# Designing a minibinder against polyphosphate kinase

How does a small protein grip a surface that mixes positive charges with exposed aromatic and aliphatic groups? This site on bacterial polyphosphate kinase calls for covering greasy patches while leaving nearby polar groups with partners or water.

The target sequence is: MKIKISDHPTFNKEWDKKENEEKTKKMLKKIGRLQNKMYAQNKFSILLVLQGIDASGKDGITKGLVKYCNPLGIKIFSFKKPTENEYAHDFLWRVHQVVPRKGELQVFIRSHYEDILVPTVEKFIPSDVIEKRYEVINDFERLLETNGTKVLKFYLNVSKEAQKERLIERIELKEKHWKHKDGDWDTREKFDEYLGVYERILNTCNVIPWHIVPADKNWQKLYAVAEVVLKTLEDLDLKWPELVSERFNTQNKPE

The 63-residue starting binder is: MTIREKGLAKGVEQFVEEYDADEEEARGFLHFYAEFHSKGGSDEIWLKYLQQAADYYKILIED

In silico complex, binder last:
Amino acid sequence: MKIKISDHPTFNKEWDKKENEEKTKKMLKKIGRLQNKMYAQNKFSILLVLQGIDASGKDGITKGLVKYCNPLGIKIFSFKKPTENEYAHDFLWRVHQVVPRKGELQVFIRSHYEDILVPTVEKFIPSDVIEKRYEVINDFERLLETNGTKVLKFYLNVSKEAQKERLIERIELKEKHWKHKDGDWDTREKFDEYLGVYERILNTCNVIPWHIVPADKNWQKLYAVAEVVLKTLEDLDLKWPELVSERFNTQNKPE
Amino acid sequence: MTIREKGLAKGVEQFVEEYDADEEEARGFLHFYAEFHSKGGSDEIWLKYLQQAADYYKILIED
Repeated sequence: MKIKISDHPTFNKEWDKKENEEKTKKMLKKIGRLQNKMYAQNKFSILLVLQGIDASGKDGITKGLVKYCNPLGIKIFSFKKPTENEYAHDFLWRVHQVVPRKGELQVFIRSHYEDILVPTVEKFIPSDVIEKRYEVINDFERLLETNGTKVLKFYLNVSKEAQKERLIERIELKEKHWKHKDGDWDTREKFDEYLGVYERILNTCNVIPWHIVPADKNWQKLYAVAEVVLKTLEDLDLKWPELVSERFNTQNKPE
Repeated sequence: MTIREKGLAKGVEQFVEEYDADEEEARGFLHFYAEFHSKGGSDEIWLKYLQQAADYYKILIED
């Protein structure tokens, strides 16, 4: 089925804030317990891909989602403009460097999808080169899944209005000045162009499905993401490990 | 029973009694956390991490 981003809410009017925040807290605590179990088992991993227009709340979701997790089993990587060395390699080289190891929950703030998004909108690369990247990404995500990595992809569906409010906050609030970049407003001028490329990504790079979440309010986006992450953890066959030792077993005790 | 085994058993019993916690899950969490974070240290270090594990687990299972 064709996905139209415009058919998906940026704010869900049917959700109650107090009720959802209570549910979210309970879900986050369950995520914390199961994340410790996944880390202990050292068998499965989870890759969270967070995509969305600038100021859609990728950082805030990351902080909220891992609130009750064991940080030893959490990795967070934020994708920036590729370095000269990264440009000297295929576009997945830098991505392979940061995929999760067994037992880890890895968060991508932005991702390999930047190498479709930016060159398409800014016209950095011939379109025929970019076209091949869609198929390659599907194969890459299949590869991760066959290796025991559960890939969860989220598009943070923020309205132009909510984005503007957050960008203005970065100018007006002293504690948020450090987040401001003039270029974010230039990118905002291309909002509809980026949305068009996202829509194509959602319809093409879908071997692993996308979760489109309302992103105008922090409490809604965190609730929606936590629900998917918790369901994924519950569906894994997570087990506490048995003692593994050549030196010790049930037949001999430590001296 | 060793001092570690006694500490673990007491911790698990408290969670089962006070929170109606699942015994296997409480044991797994407390034991794993104490083992991994103590990094082969002394019984004293291990028991300190067991207490830290209990404090953490309490936060996770409270409604």

All structures here are computer models, and their effects on binding are predicted rather than measured. Each variant adds mutations to the best design so far, initially the starting binder.

## Variant 1

What is the likely effect of E25->D, F32->Y and L60->E?

Result: A large predicted loss in binding, with no reliable pose. Shortening E25 may weaken its salt bridge to target K37, while the other mutations bring polarity to packing contacts with target W240 and Y68.

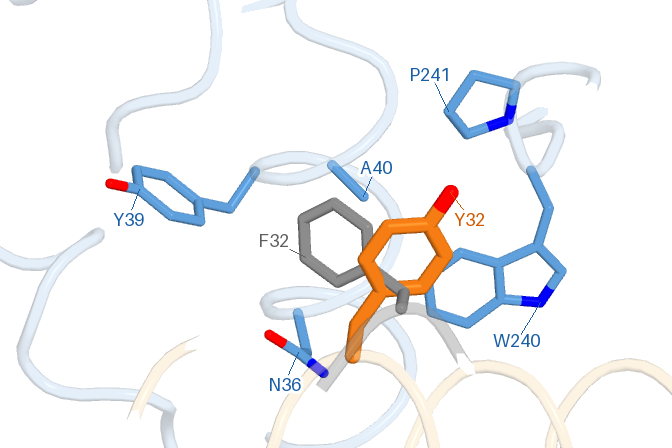
F32->Y (old side chain gray, new orange) beside target Y39, A40 and W240 (blue). Here and below, any dashes link polar atoms that lie close in one sampled model; the text goes by what most predictions agree on, which may be fewer bonds.

## Variant 2

How does predicted affinity change with G28->L, Y56->W and E62->R?

Result: It falls sharply, and the binder's placement becomes uncertain. Binder Y56 hydrogen-bonds to target N36 and the backbone of target Y68, C69 and N70, a network that tryptophan probably cannot reproduce.

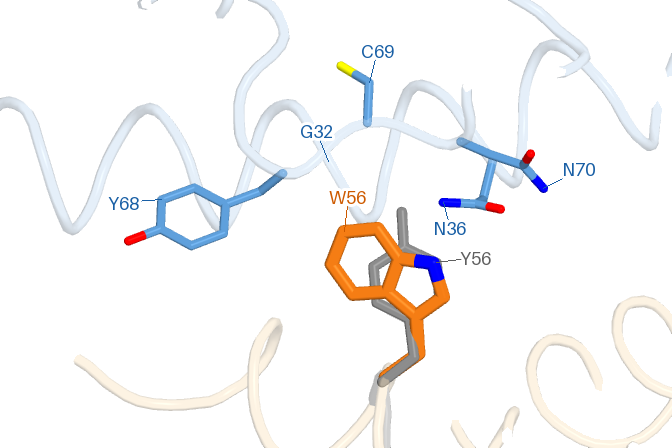
Y56->W overlaid on the earlier pose, near target N36 and Y68.

## Variant 3

Would D20->G, F32->H and Y56->K be a predicted gain or loss?

Result: A heavy loss, with no dependable pose. Binder D20 has no steady contact, so suspicion falls on replacing the rings that rest against target W240 and Y68.

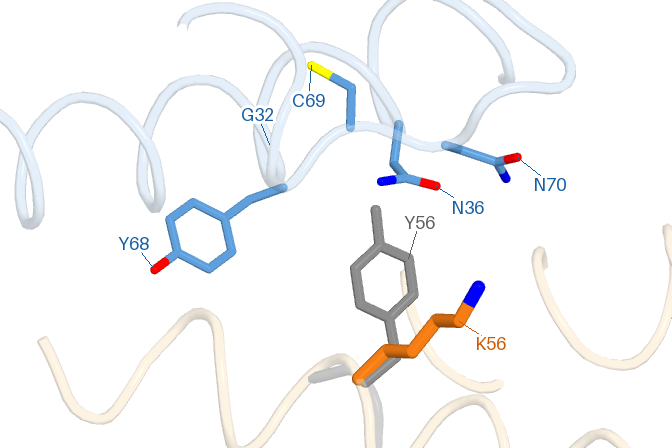
Y56->K overlaid on the earlier pose, near target Y68 and N70.

## Variant 4

Are G28->Y, H37->F and Y56->F expected to improve, impair or maintain binding?

Result: They are expected to impair it severely. No clear pose emerges, but the phenylalanines lack the polar groups with which binder H37 and Y56 can hydrogen-bond to target N70.

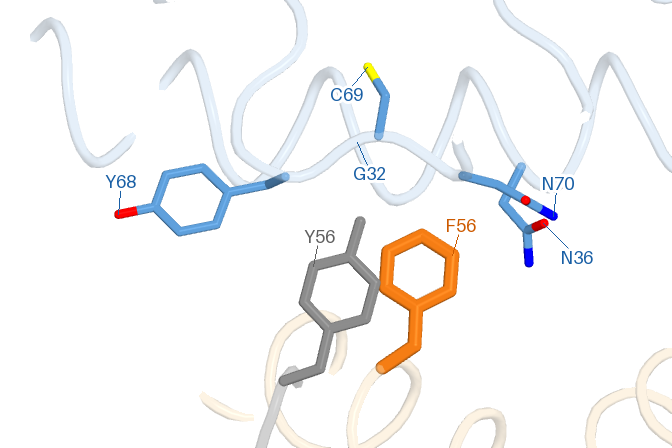
Y56->F beside target N36, Y68, C69 and N70.

## Variant 5

Does the binder gain or lose predicted affinity with Y57->W, I59->W and L60->Y?

Result: It loses a great deal. The original residues lie against target R33 or Y68, where larger rings may not fit, though the modelled complex is too uncertain to confirm crowding.

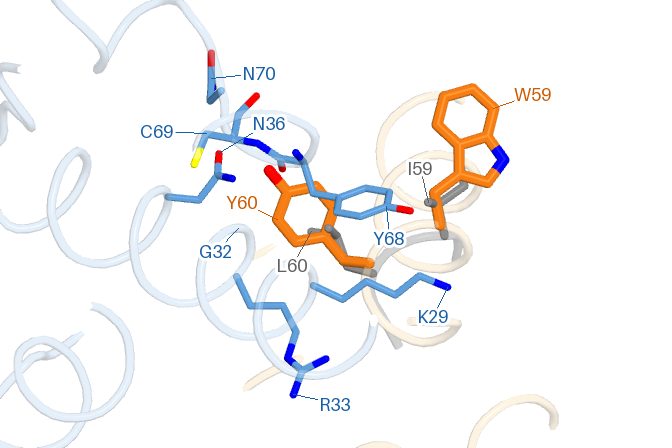
I59->W and L60->Y overlaid on the earlier pose, near target R33 and Y68.

## Variant 6

What is the likely effect of F15->L, F32->H and E62->S?

Result: Predicted binding is far weaker, with no settled pose. Histidine may be too polar to replace F32 against target A40 and W240. Binder F15 has no steady target contact but could support the fold.

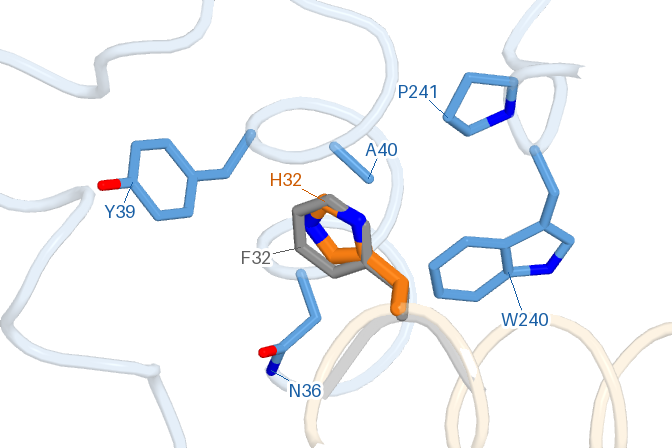
F32->H overlaid on the earlier pose, near target A40 and W240.

## Variant 7

What happens to predicted affinity with F32->Y, L60->K and I61->V?

Result: It drops steeply, and the binder cannot be placed reliably. Binder L60 and I61 both touch target R33, so lysine at position 60 may introduce charge repulsion.

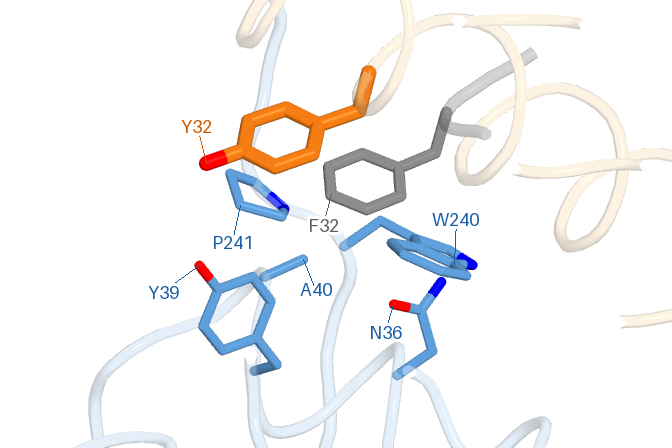
F32->Y beside target Y39, A40 and W240.

## Variant 8

Would F29->G, Y57->V and E62->I mean a gain or loss in modelled binding?

Result: A large loss, leaving the pose in doubt. Removing the rings probably sacrifices F29's packing against target N36 and W240, and Y57's against target R33. Glycine may also loosen helix 2.

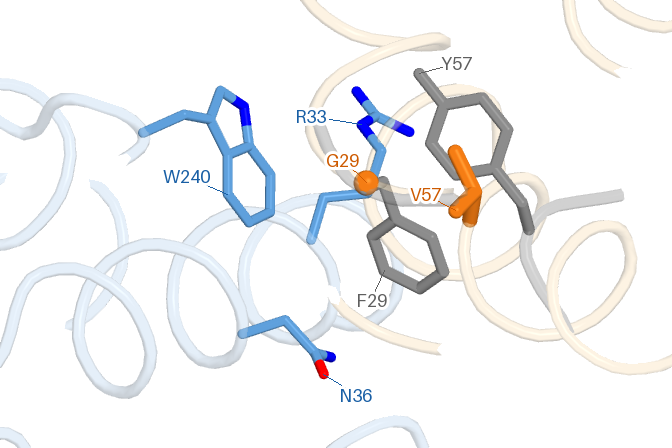
F29->G and Y57->V overlaid on the earlier pose, near target R33, N36 and W240.

## Variant 9

Do Q14->K, H31->F and F36->N improve, impair or maintain predicted binding?

Result: They improve it, and all three are carried forward. None of the old residues has a steady target contact. Now binder F31 meets target L243 and binder N36 meets target Y39, while K14 stays off the interface. Binder F32 trades target Y39 for P241. Pairing phenylalanine with leucine plausibly buries greasy surface, but no single mutation can take the credit.

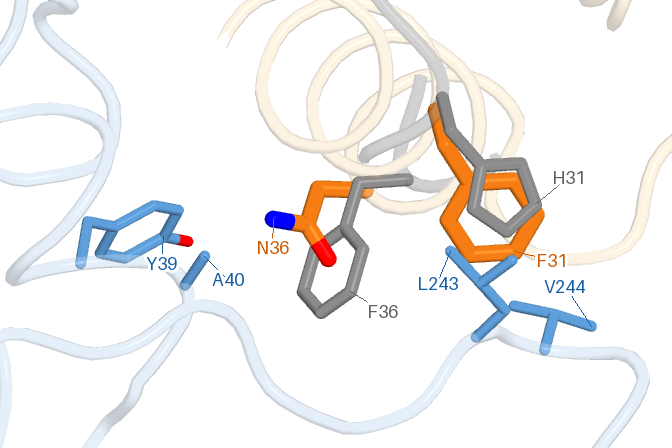
F36->N and H31->F beside target Y39 and L243.

## Variant 10

Is predicted affinity gained or lost with K10->E, F32->H and I59->E?

Result: Much is lost, and no trustworthy pose remains. Binder F32 sits among target A40, W240, P241 and L243, a nonpolar pocket that probably suits histidine poorly.

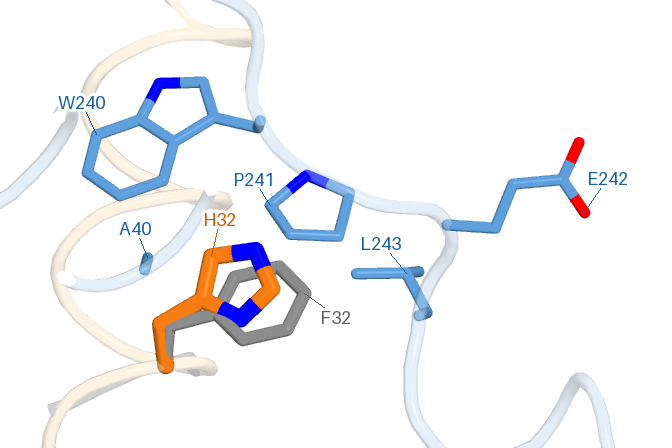
F32->H overlaid on the earlier pose, near target W240, P241 and L243.

## Variant 11

What are F29->Q, F31->W and E35->R likely to do?

Result: They greatly reduce predicted binding, and the geometry is unresolved. Glutamine may cover target W240 less well than F29 does, and tryptophan may be too bulky beside target L243.

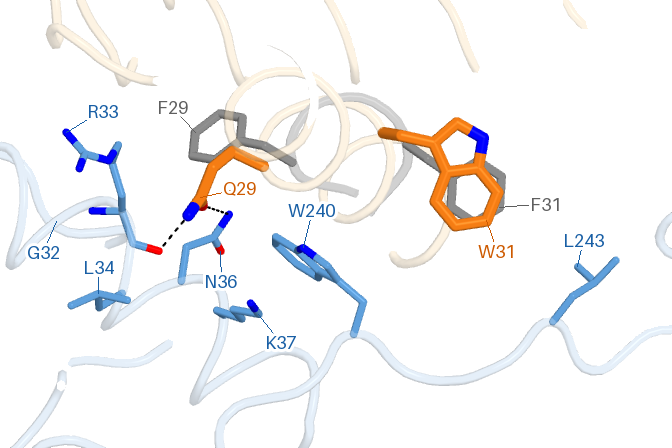
F29->Q and F31->W beside target N36, W240 and L243.

## Variant 12

How does predicted affinity respond to R4->F, G11->S and I59->E?

Result: It rises, and all three join the best design so far. Where R4 has no steady contact, F4 lies against target R247 and F248. Binder T2 also gains a hydrogen bond to the target R247 backbone. Exchanging a positive charge for a ring plausibly suits this cationic, aromatic patch, though the mutations are not tested separately. Binder S11 has no steady contact, and E59 keeps isoleucine's contacts with target K29 and Y68.

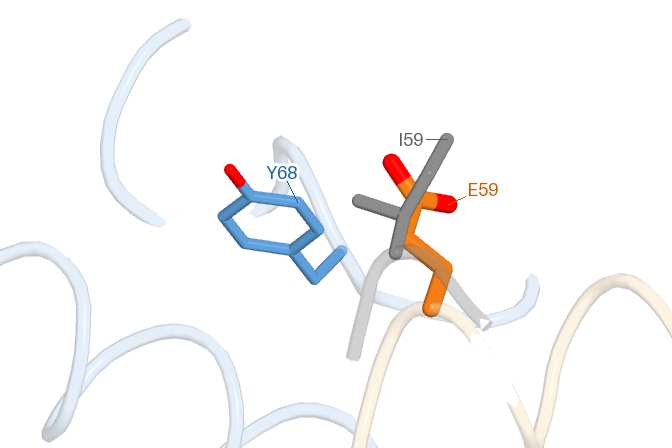
I59->E beside target Y68.

## Variant 13

Would F31->V, H37->S and D43->K be a predicted gain or loss?

Result: A large loss, with a shifted pose. Binder V31 keeps target L243 and reaches T250, but lacks F31's contacts with target V244, S245 and F248. Position 37 lets go of target L72. Binder K43 replaces a salt bridge to target R247 with a probably repulsive like charge.

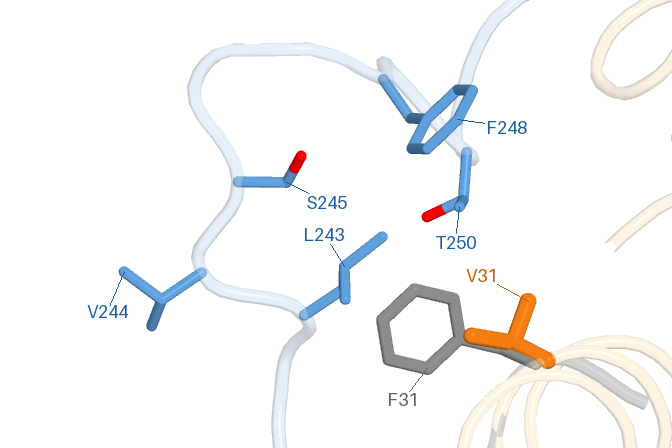
F31->V beside target L243, F248 and T250.

## Variant 14

Are F4->E, E5->K and Y56->L expected to improve, impair or maintain binding?

Result: They are expected to impair it greatly, and no credible pose emerges. Glutamate probably forfeits F4's aromatic packing against target F248, and leucine cannot make Y56's side-chain hydrogen bonds.

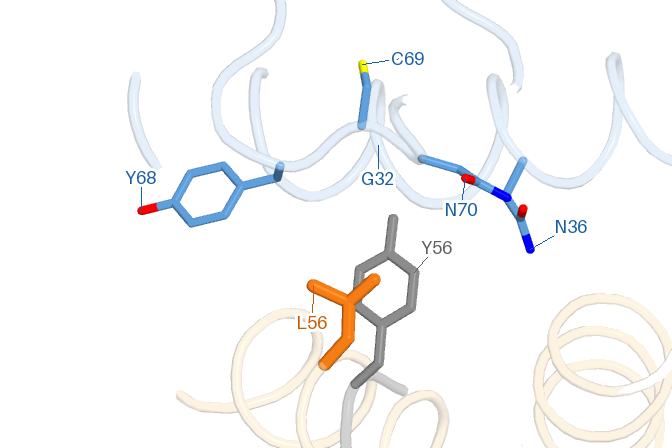
Y56->L beside target N36, Y68 and N70.

## Variant 15

Does the binder gain or lose predicted affinity with F32->L, E35->Q and Y56->F?

Result: It loses heavily, and its position is uncertain. Removing Y56's hydroxyl is a plausible cause, but F32's pocket packing and E35's hydrogen bond to target S245 may also suffer.

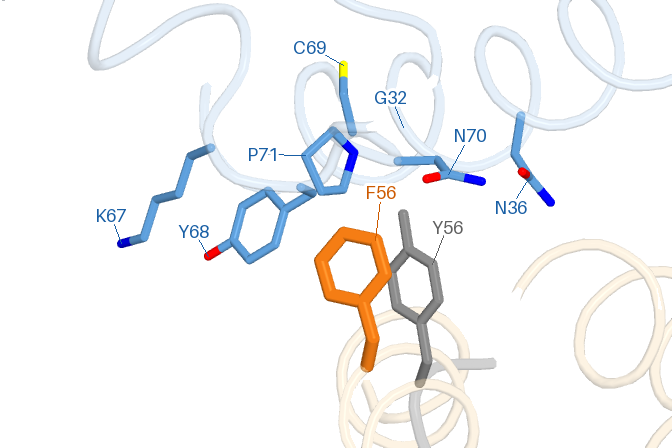
Y56->F beside target N36, Y68, C69 and N70.

## Variant 16

What is the likely effect of F4->D, F29->S and E35->H?

Result: A large predicted loss, without a convincing pose. Small polar side chains probably cannot cover target F248 and W240 as binder F4 and F29 do.

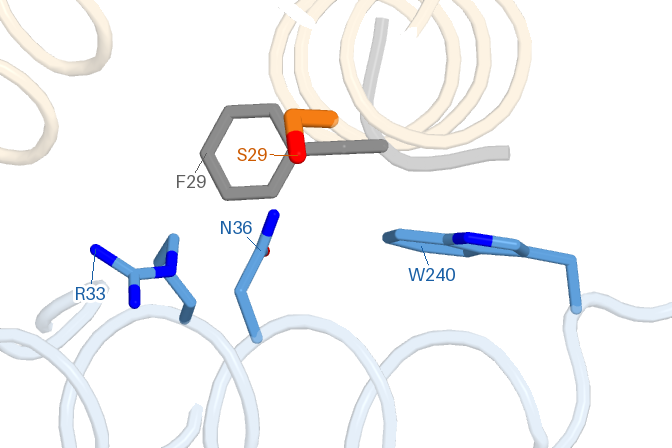
F29->S beside target R33, N36 and W240.

## Variant 17

How does predicted affinity change with H37->L, D43->Y and E62->W?

Result: It falls. Binder L37 still touches target L72, and W62's backbone hydrogen-bonds to target K29. Binder Y43 gives up the salt bridge to target R247, and new bonds to that arginine from binder E35 and S38 apparently do not compensate.

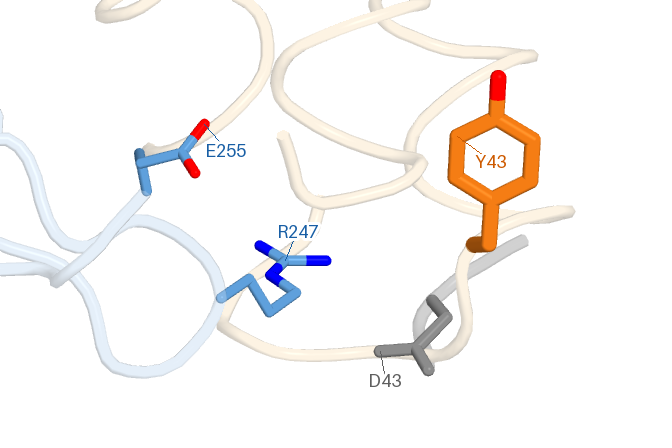
D43->Y with target R247 and E255.

## Variant 18

Would F4->Y, F29->W and E35->Y bring a gain or loss in modelled binding?

Result: A large loss. Binder Y4 and W29 keep their packing partners and add hydrogen bonds, while Y35 loses the bond to target S245. Binder L8, R27 and F31 lose contact with target F248, L243 and V244, respectively. These mixed changes do not clearly explain so large a drop.

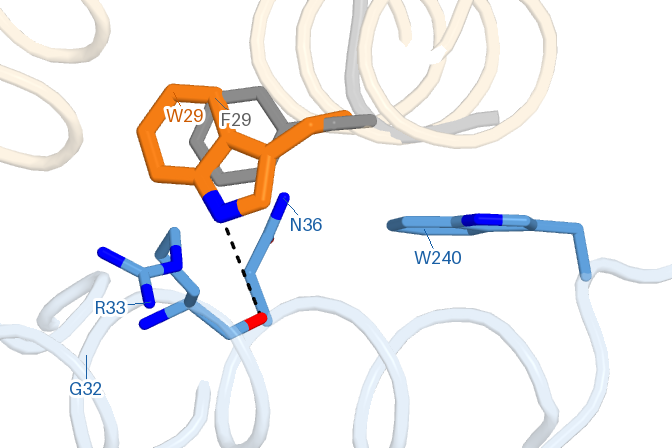
F29->W beside target R33, N36 and W240.

## What this target wants

Variant 12 is the best overall, predicted to bind far better than the start. It carries R4->F, G11->S, Q14->K, H31->F, F36->N and I59->E.

Its sequence is: MTIFEKGLAKSVEKFVEEYDADEEEARGFLFFYAENHSKGGSDEIWLKYLQQAADYYKELIED

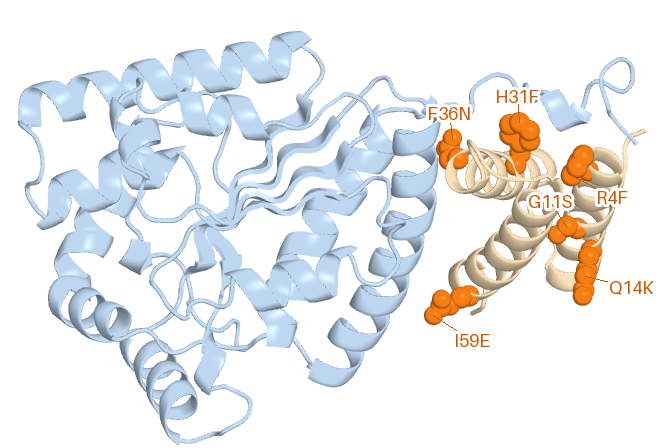
The final complex, with the target pale blue, the binder pale orange and mutated side chains as orange spheres.

Because mutations come in groups, preferences at single positions are inferences. The predictions favor phenylalanines at binder positions 29 and 32 around target W240, and at 4 and 31 along the target loop from L243 to F248. They also favor leucine at 60 against target R33 and Y68.

Around this packing, they favor matched polar groups: binder Y56 for hydrogen bonds to target N36 and the Y68 to N70 backbone, binder E35 for target S245, and acidic binder E25 and D43 opposite target K37 and R247.

The predictions argue against replacing Y56, making the interface phenylalanines smaller or more polar, or placing lysine beside target R33 or R247. Variants that enlarge those rings also fare poorly, even when they add hydrogen bonds.